Sequence variants of a minibinder against an enamine/imine deaminase

Target, an enamine/imine deaminase from Pseudomonadota: MAQAQETDLQAREIVSQISAIAEEEGVSFANLVKVMIFVTDLSALGELRSVLADAYGDHRPASSLVEVQKLFHPDLKIEIEVTLALT

Starting binder, 67 residues: HPSRRFLTIRIADPPPIPGVPIVSIEEEVEDVVHADGSKTRTILRKKTDVDGNPTDTRVEITIREVQ

Backbone model:
């Protein structure tokens, strides 16, 4: 329960930061081409699919979700990499 | 074809521990120009809480042009 909510909390923060960086380049999640998601516990995803679906809107980027044993810090539950097409 | 540019952003950022505030944030920024002409900016945020424990965030931003 709490671990799934922690993954959701980290994901929401990451999505917010990605959006802010993309906006500096004049783009948004409408320009998504690819998404890679790295999680430490596939059984504790919580609402991760809904968080990502809200960010994607109607766009269908190539998407992969993989489980890794650890990320670079023990408190990390998720890492997200997106690729956006610039104009 | 016109050339296309791509922005890759890779982020992992743990939230702060409730009740243990972050008291300092330092940023180290490194820019690398790769052999293919792409540029990667890496931002390491070194956060320290009130107890002196570090918690690091890493942001990697790459802009790549495809010919």
């Amino acid at each position: 329960m709490a671990q799934a909510q922690e993954t959701d909390l980290q994901a929401r923060e990451i999505v917010s930061q990605i959006s802010a960086i993309a906006e500096e380049e004049g783009v948004s999640f409408a320009n998504l081409v690819k998404v890679m998601i790295f999680v430490t516990d596939l059984s504790a995803l919580g609402e991760l699919r809904s968080v990502l679906a809200d960010a994607y809107g109607d766009h269908r980027p190539a998407s992969s979700l993989v489980e890794v044993q650890k990320l670079f810090h023990p408190d990390l539950k998720i890492e997200i990499e997106v690729t956006l097409a610039l104009t | 074809h016109p050339s296309r540019r791509f922005l890759t952003i890779r982020i992992a950022d743990p939230p702060p521990i409730p009740g243990v505030p972050i008291v300092s944030i330092e940023e180290e920024v490194e820019d690398v120009v790769h052999a293919d002409g792409s540029k990667t900016r890496t931002i390491l945020r070194k956060k320290t809480d009130v107890d002196g424990n570090p918690t690091d965030t890493r942001v990697e931003i790459t802009i790549r042009e495809v010919q």

The binder's first strand pairs with a target strand through backbone hydrogen bonds to target Ile80, Val82, Leu84 and Leu86. Binder Leu7, Ile9 and Ile11 face the target helix bearing Ile14, Gln17, Ile18 and Ile21, while binder Phe6, Thr8, Arg10 and Ala12 lie across the target's sheet. The strand ends beside the target loop containing Phe72, His73, Asp75 and Leu76.

All structures and binding effects described here are computed predictions, not measurements. Each round mutates the template, meaning the best design so far, and only a variant that ranks higher replaces it.

(1) The mutation p.Ala12Arg replaces a first-strand alanine that touches target Phe72, Leu76 and Glu79. The variant is predicted to engage the target more strongly than the starting binder and becomes the template. Arg12 keeps the Phe72 contact and forms a salt bridge with Glu79, which may explain the gain in this background, although binder Ile11 loses its backbone hydrogen bond to target Ile80.

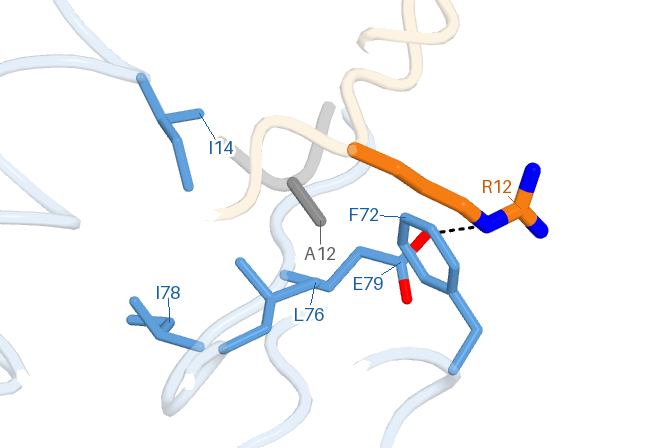
Close-up of p.Ala12Arg, with the old side chain gray, the new one orange and target residues, including Phe72, Leu76 and Glu79, blue. Here and below, any dashes link polar atoms that lie close in one sampled model; the description keeps to bonds found in a majority of the models.

(2) In p.Arg10Lys/p.Pro15Arg, the original arginine touches target Glu81 and pairs with Glu79, and the loop proline rests against target Asp75. Predicted affinity turns out much lower. Lys10 retains the Glu79 salt bridge and Arg15 adds one to Asp75, but binder Arg12 loses its own. Removing the proline may loosen the loop, though neither mutation is tested alone.

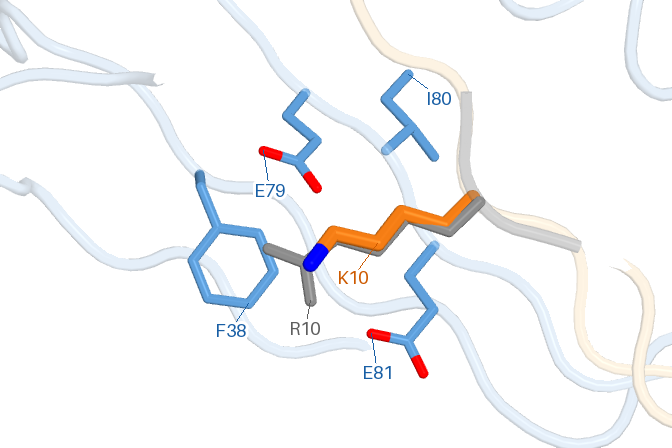
The p.Arg10Lys site with target Phe38, Glu79 and Glu81.

(3) The pair p.Arg10Phe/p.Arg12Leu exchanges both arginines that bridge to target Glu79 for hydrophobic residues. Introduced into the template, it is a roughly neutral change for modelled binding and is not kept. Phe10 still lies against target Glu79 and Glu81, Leu12 meets target Phe72 and Glu79, and binder Ile9 gains target Leu84. Nonpolar packing may therefore compensate for the salt bridges.

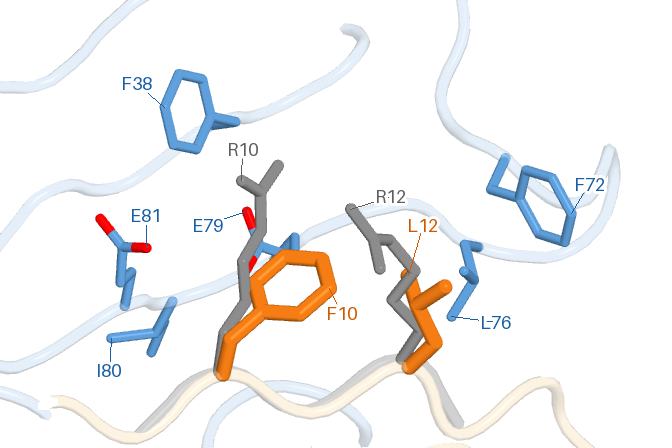
The p.Arg10Phe/p.Arg12Leu pair with target Phe38, Phe72, Glu79 and Glu81.

(4) Consider p.Asp13Ser, which removes a first-strand aspartate that hydrogen-bonds to target Gln17 but sits near the like charge of target Glu13. It worsens predicted binding. Ser13 only grazes target Gln17 and Leu76, suggesting that the aspartate's fit is worth more than relief from charge repulsion.

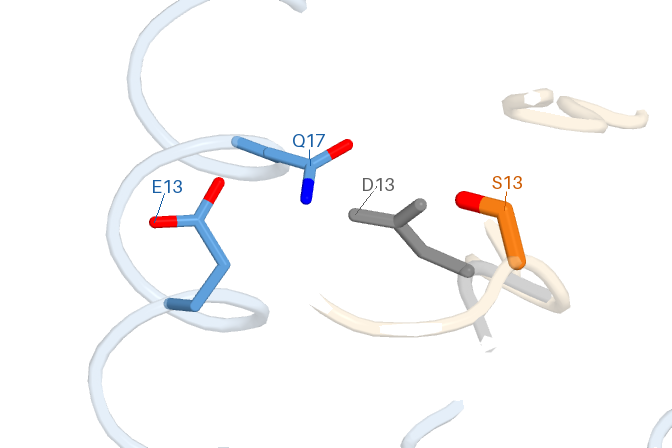
The p.Asp13Ser site with target Glu13 and Gln17.

(5) In p.Arg5Leu/p.Ile9Lys, the arginine being replaced pairs its backbone with target Leu86, and the isoleucine sits among target Ile18, Ile21 and Val82. The variant greatly underperforms the template in computed binding. No reliable bound arrangement emerges. Burying a charged lysine among hydrophobic side chains is a plausible cause, but the two mutations cannot be separated.

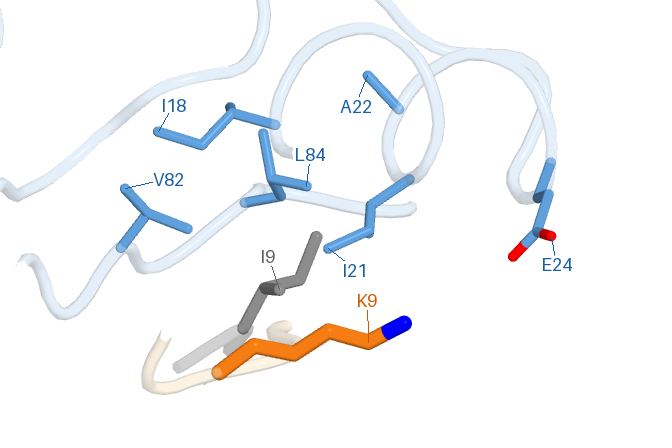
The p.Ile9Lys site with target Ile18, Ile21, Val82 and Leu84.

(6) The mutation p.Asp13Asn puts a neutral amide of similar size in place of the carboxylate bonded to target Gln17. In silico, affinity declines relative to the template. Asn13 lacks that hydrogen bond and merely brushes target Leu76, so size alone seems insufficient here.

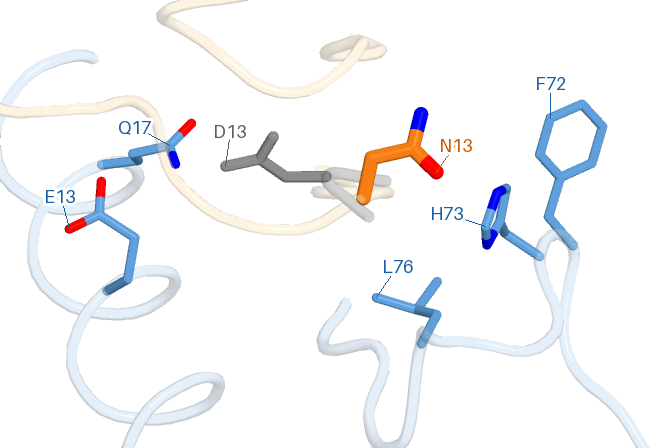
The p.Asp13Asn site with target Glu13, Gln17 and Leu76.

(7) With p.Arg5Thr, a short, branched residue replaces the arginine lying against target Leu86 early in the first strand. The variant is expected to engage the target less strongly than the template. Thr5 preserves both the packing and the backbone bond with Leu86 and adds a backbone hydrogen bond to target Thr87. These contacts do not explain the decline.

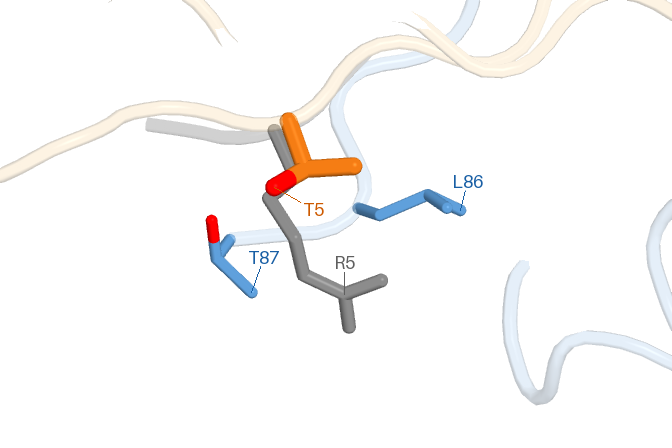
The p.Arg5Thr site with target Leu86 and Thr87.

(8) The mutation p.Asp13Glu lengthens the acidic side chain bonded to target Gln17 by one methylene. Computed affinity turns out lower. Binder Glu13 keeps the hydrogen bond and is no longer close to the charge of target Glu13. That bond alone is apparently not enough, perhaps because a longer side chain costs more to hold in place.

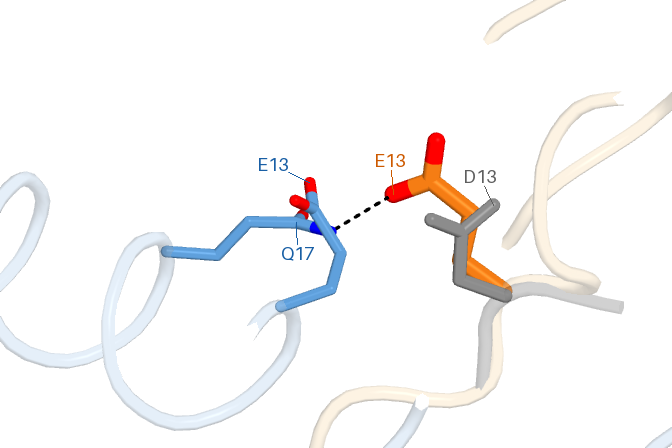
The p.Asp13Glu site with target Glu13 and Gln17.

(9) In p.Asp13His, an imidazole ring replaces the same partner of target Gln17. This is a setback for predicted binding. His13 contacts target Phe72 instead of Gln17, and binder Arg12 loses packing against target Glu79. The aromatic contact seemingly fails to repay these losses.

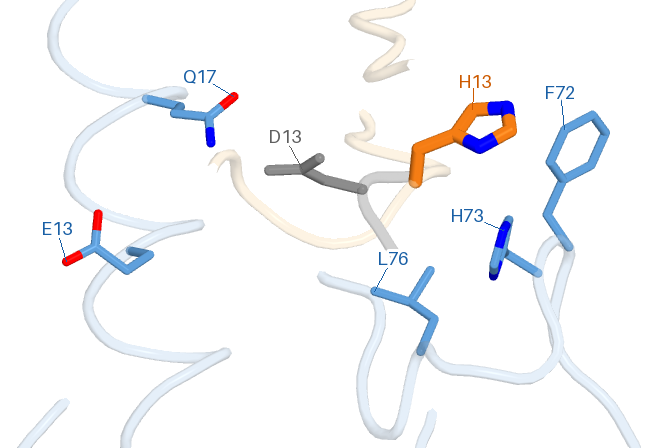
The p.Asp13His site with target Glu13, Gln17 and Phe72.

(10) Consider p.Ile11Leu/p.Asp13Ser, which alters an isoleucine touching target Gln17 and Ile18 along with the aspartate bonded to Gln17. It sharply worsens modelled binding. Leu11 keeps both contacts and adds target Ile14, but Ser13 makes no bond to Gln17 and binder Arg12 disengages from target Glu79. Since p.Asp13Ser alone costs less, leucine's different branching probably adds to the penalty.

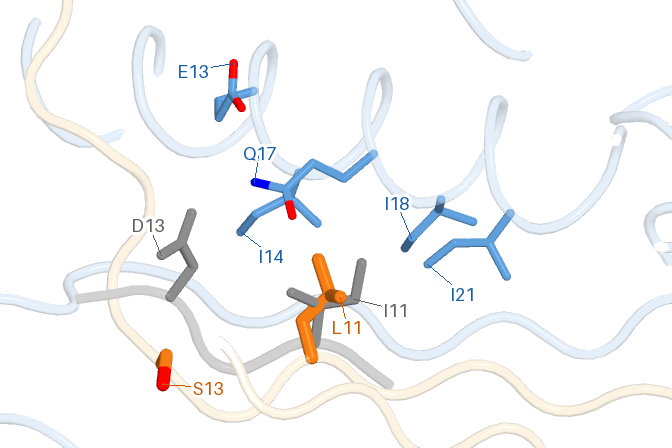
The p.Ile11Leu/p.Asp13Ser pair with target Glu13, Ile14, Gln17 and Ile18.

(11) The pair p.Phe6Val/p.Arg45Leu changes a phenylalanine covering target Val33, Thr83 and Ala85 and a third-strand arginine in marginal contact with target Gln17. The variant's predicted binding falls far short of the template's. Its placement is too uncertain for contacts to be assigned. Valine may be too small to cover this patch of sheet, although the mutation at position 45 could also contribute.

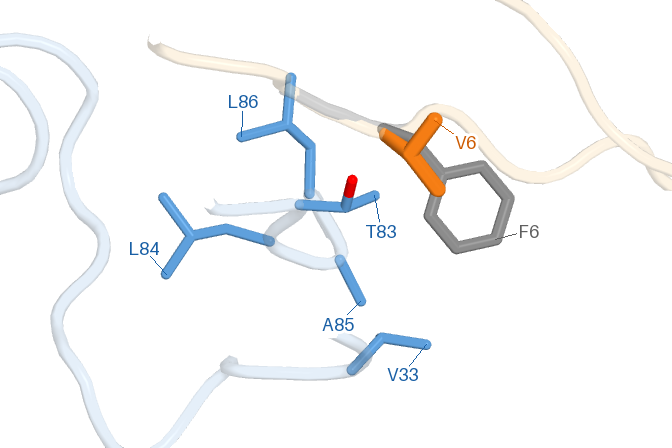
The p.Phe6Val site with target Val33, Thr83 and Ala85.

(12) The mutation p.Pro14Ser replaces the proline that ends the first strand against target His73. In silico, affinity drops below that of the template. Ser14 only skims target Asp75 and Leu76, so it probably gives up the ring's packing without reaching far enough to replace it.

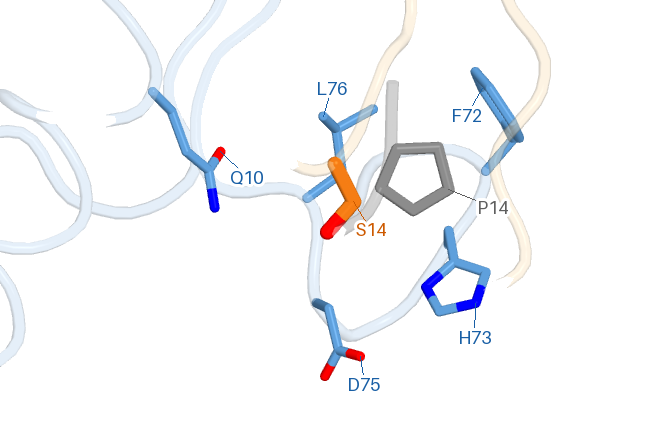
The p.Pro14Ser site with target His73, Asp75 and Leu76.

(13) In p.Pro14Gln/p.Asp56Trp, that proline beside target His73 changes together with a fourth-strand aspartate that scarcely reaches target Phe72. The variant is predicted to engage the target more strongly and becomes the template, retaining Arg12. Gln14 contacts target His73, Asp75 and Leu76 and hydrogen-bonds to Asp75, while binder Ile11 recovers its backbone bond to target Ile80. Trp56 has no consistent target contact. Glutamine's longer polar side chain may suit this loop, but neither mutation can be credited separately.

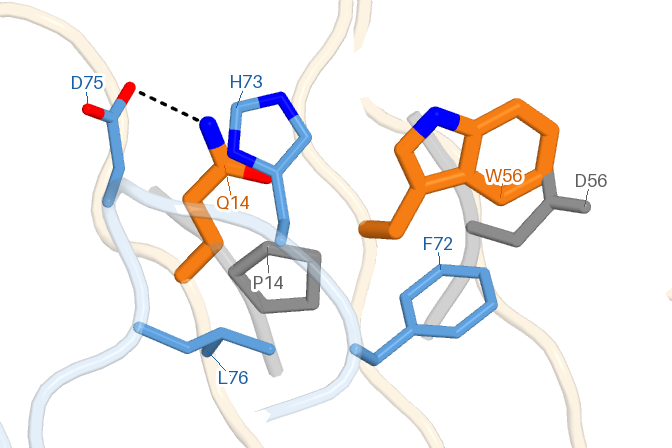
The p.Pro14Gln/p.Asp56Trp pair with target Phe72, His73, Asp75 and Leu76.

(14) The mutation p.Leu7Phe enlarges a first-strand residue nestled against target Glu25, Leu84 and Leu86. Modelled affinity turns out lower. Phe7 keeps all these contacts and also reaches target Ile21, so no lost contact accounts for the result. The rigid ring may fit less comfortably between helix and strand.

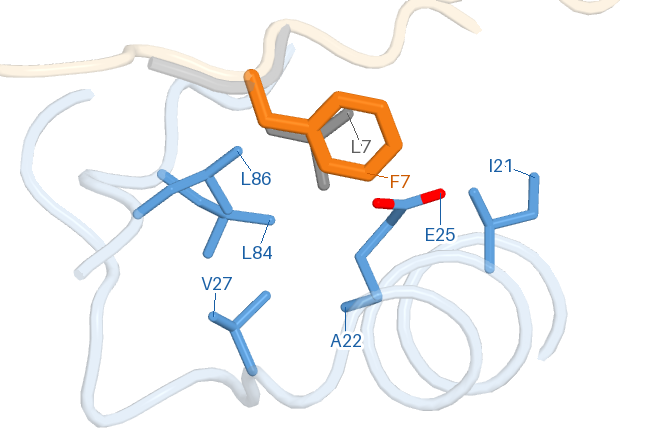
The p.Leu7Phe site with target Ile21, Glu25, Leu84 and Leu86.

(15) With p.Arg45Pro, proline replaces the third-strand arginine that lightly touches target Gln17. This is a large setback for computed binding. Pro45 makes no lasting target contact, and binder Gln14 loses target His73 and Leu76. Proline lacks a backbone amide hydrogen and may distort the binder's sheet, disturbing the interface indirectly.

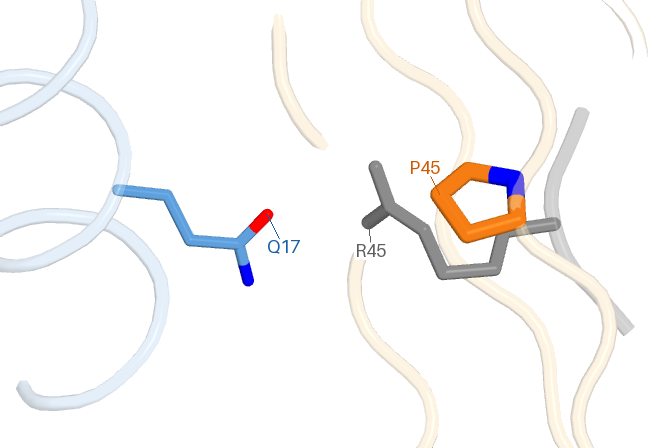
The p.Arg45Pro site with target Gln17.

(16) Consider p.Leu7Pro/p.Pro15Leu. The original leucine touches target Glu25, Leu84 and Leu86 and pairs its backbone with Leu84, while the loop proline touches target Gln10. The combination worsens predicted binding. The binder docks differently, with Pro7 against target Leu86 and Leu15 against target Gln10, Glu13 and Ile14. Proline at position 7 plausibly disrupts the original strand pairing, though its effect is not isolated.

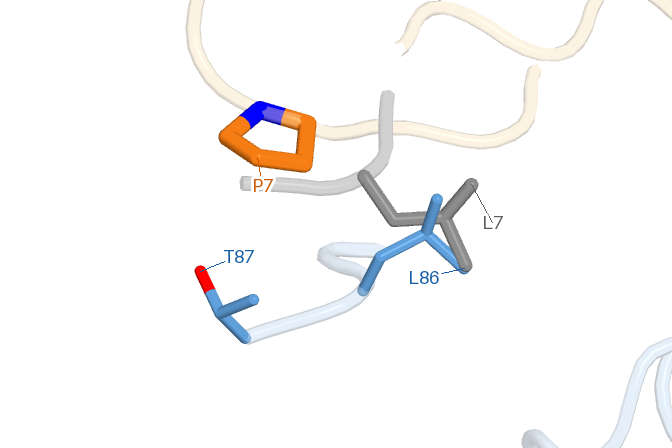
The p.Leu7Pro site with target Leu86 and Thr87, the old binder superimposed on the new pose.

(17) The pair p.Phe6Gln/p.Asp13Gly replaces the ring lying on target Thr83 and Ala85 and the aspartate that touches target Ile14 and bonds to Gln17. The variant underperforms the template in modelled binding. Gln6 retains only Thr83, Gly13 hardly meets the target, and binder Gln14 loses target His73 and Leu76. Reduced hydrophobic cover and a more flexible backbone could both contribute.

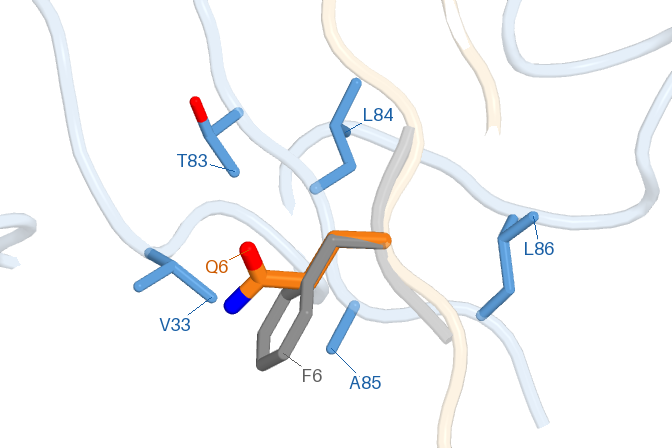
The p.Phe6Gln site with target Val33, Thr83 and Ala85.

(18) The mutation p.Arg12Ala restores the starting residue, removing an arginine that touches target Phe72 and Leu76 and forms a salt bridge with Glu79. In silico, affinity improves over the template, and the mutation is kept. Ala12 touches Leu76 and Glu79, binder Leu44 now meets Phe72, and binder Trp56 hydrogen-bonds to target His73, although binder Gln14 loses His73 and Leu76. Given round 1, the preference at position 12 appears to depend on context: with Gln14 and Trp56 present, alanine may leave room for other binder residues to approach the target loop.

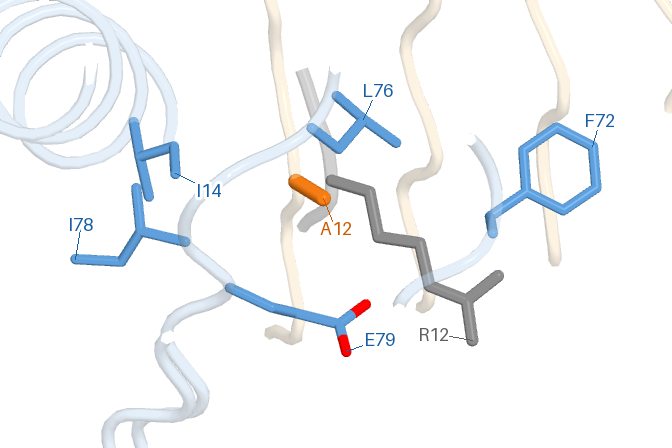
The p.Arg12Ala site with target Phe72, Leu76 and Glu79.

The best design is that of round 18. It differs from the starting binder only by p.Pro14Gln/p.Asp56Trp, ranks far above it in predicted binding and has a confidently modelled interface.

Final binder: HPSRRFLTIRIADQPPIPGVPIVSIEEEVEDVVHADGSKTRTILRKKTDVDGNPTWTRVEITIREVQ

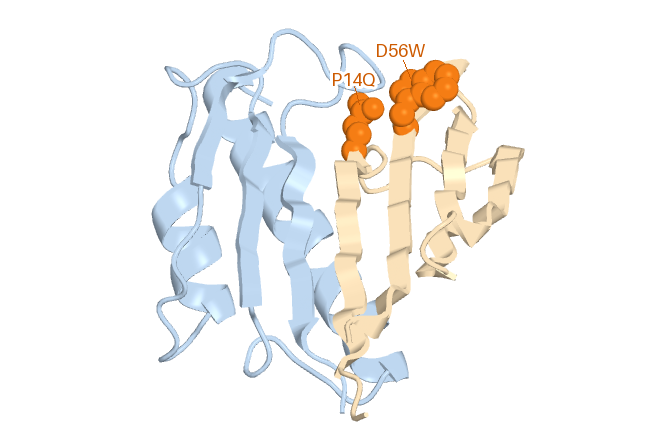
The whole final complex, with the target pale blue, the binder pale orange and side chains that differ from the start as orange spheres.

For this target, the predictions favor an unbroken binder strand paired with target residues 80 to 86. Aliphatic side chains, binder Leu7, Ile9 and Ile11, fill the space beside the target helix, and aromatic Phe6 covers target Thr83 and Ala85. Binder Arg10 pairs with target Glu79 and Glu81, although hydrophobic residues introduced together at binder positions 10 and 12 are tolerated. Arginine is preferred to threonine at binder position 5, and aspartate, bonded to target Gln17, to every alternative tried at position 13. Near the target's Phe72 to Leu76 loop, the favored binder combination is polar Gln14 and aromatic Trp56 with a small Ala12.

The predictions disfavor phenylalanine at binder position 7, serine at 14 and proline at 45. On the less direct evidence of paired mutations, they also argue against a smaller or polar residue at 6, proline at 7, a charge at 9, leucine at 11 and replacement of binder Pro15.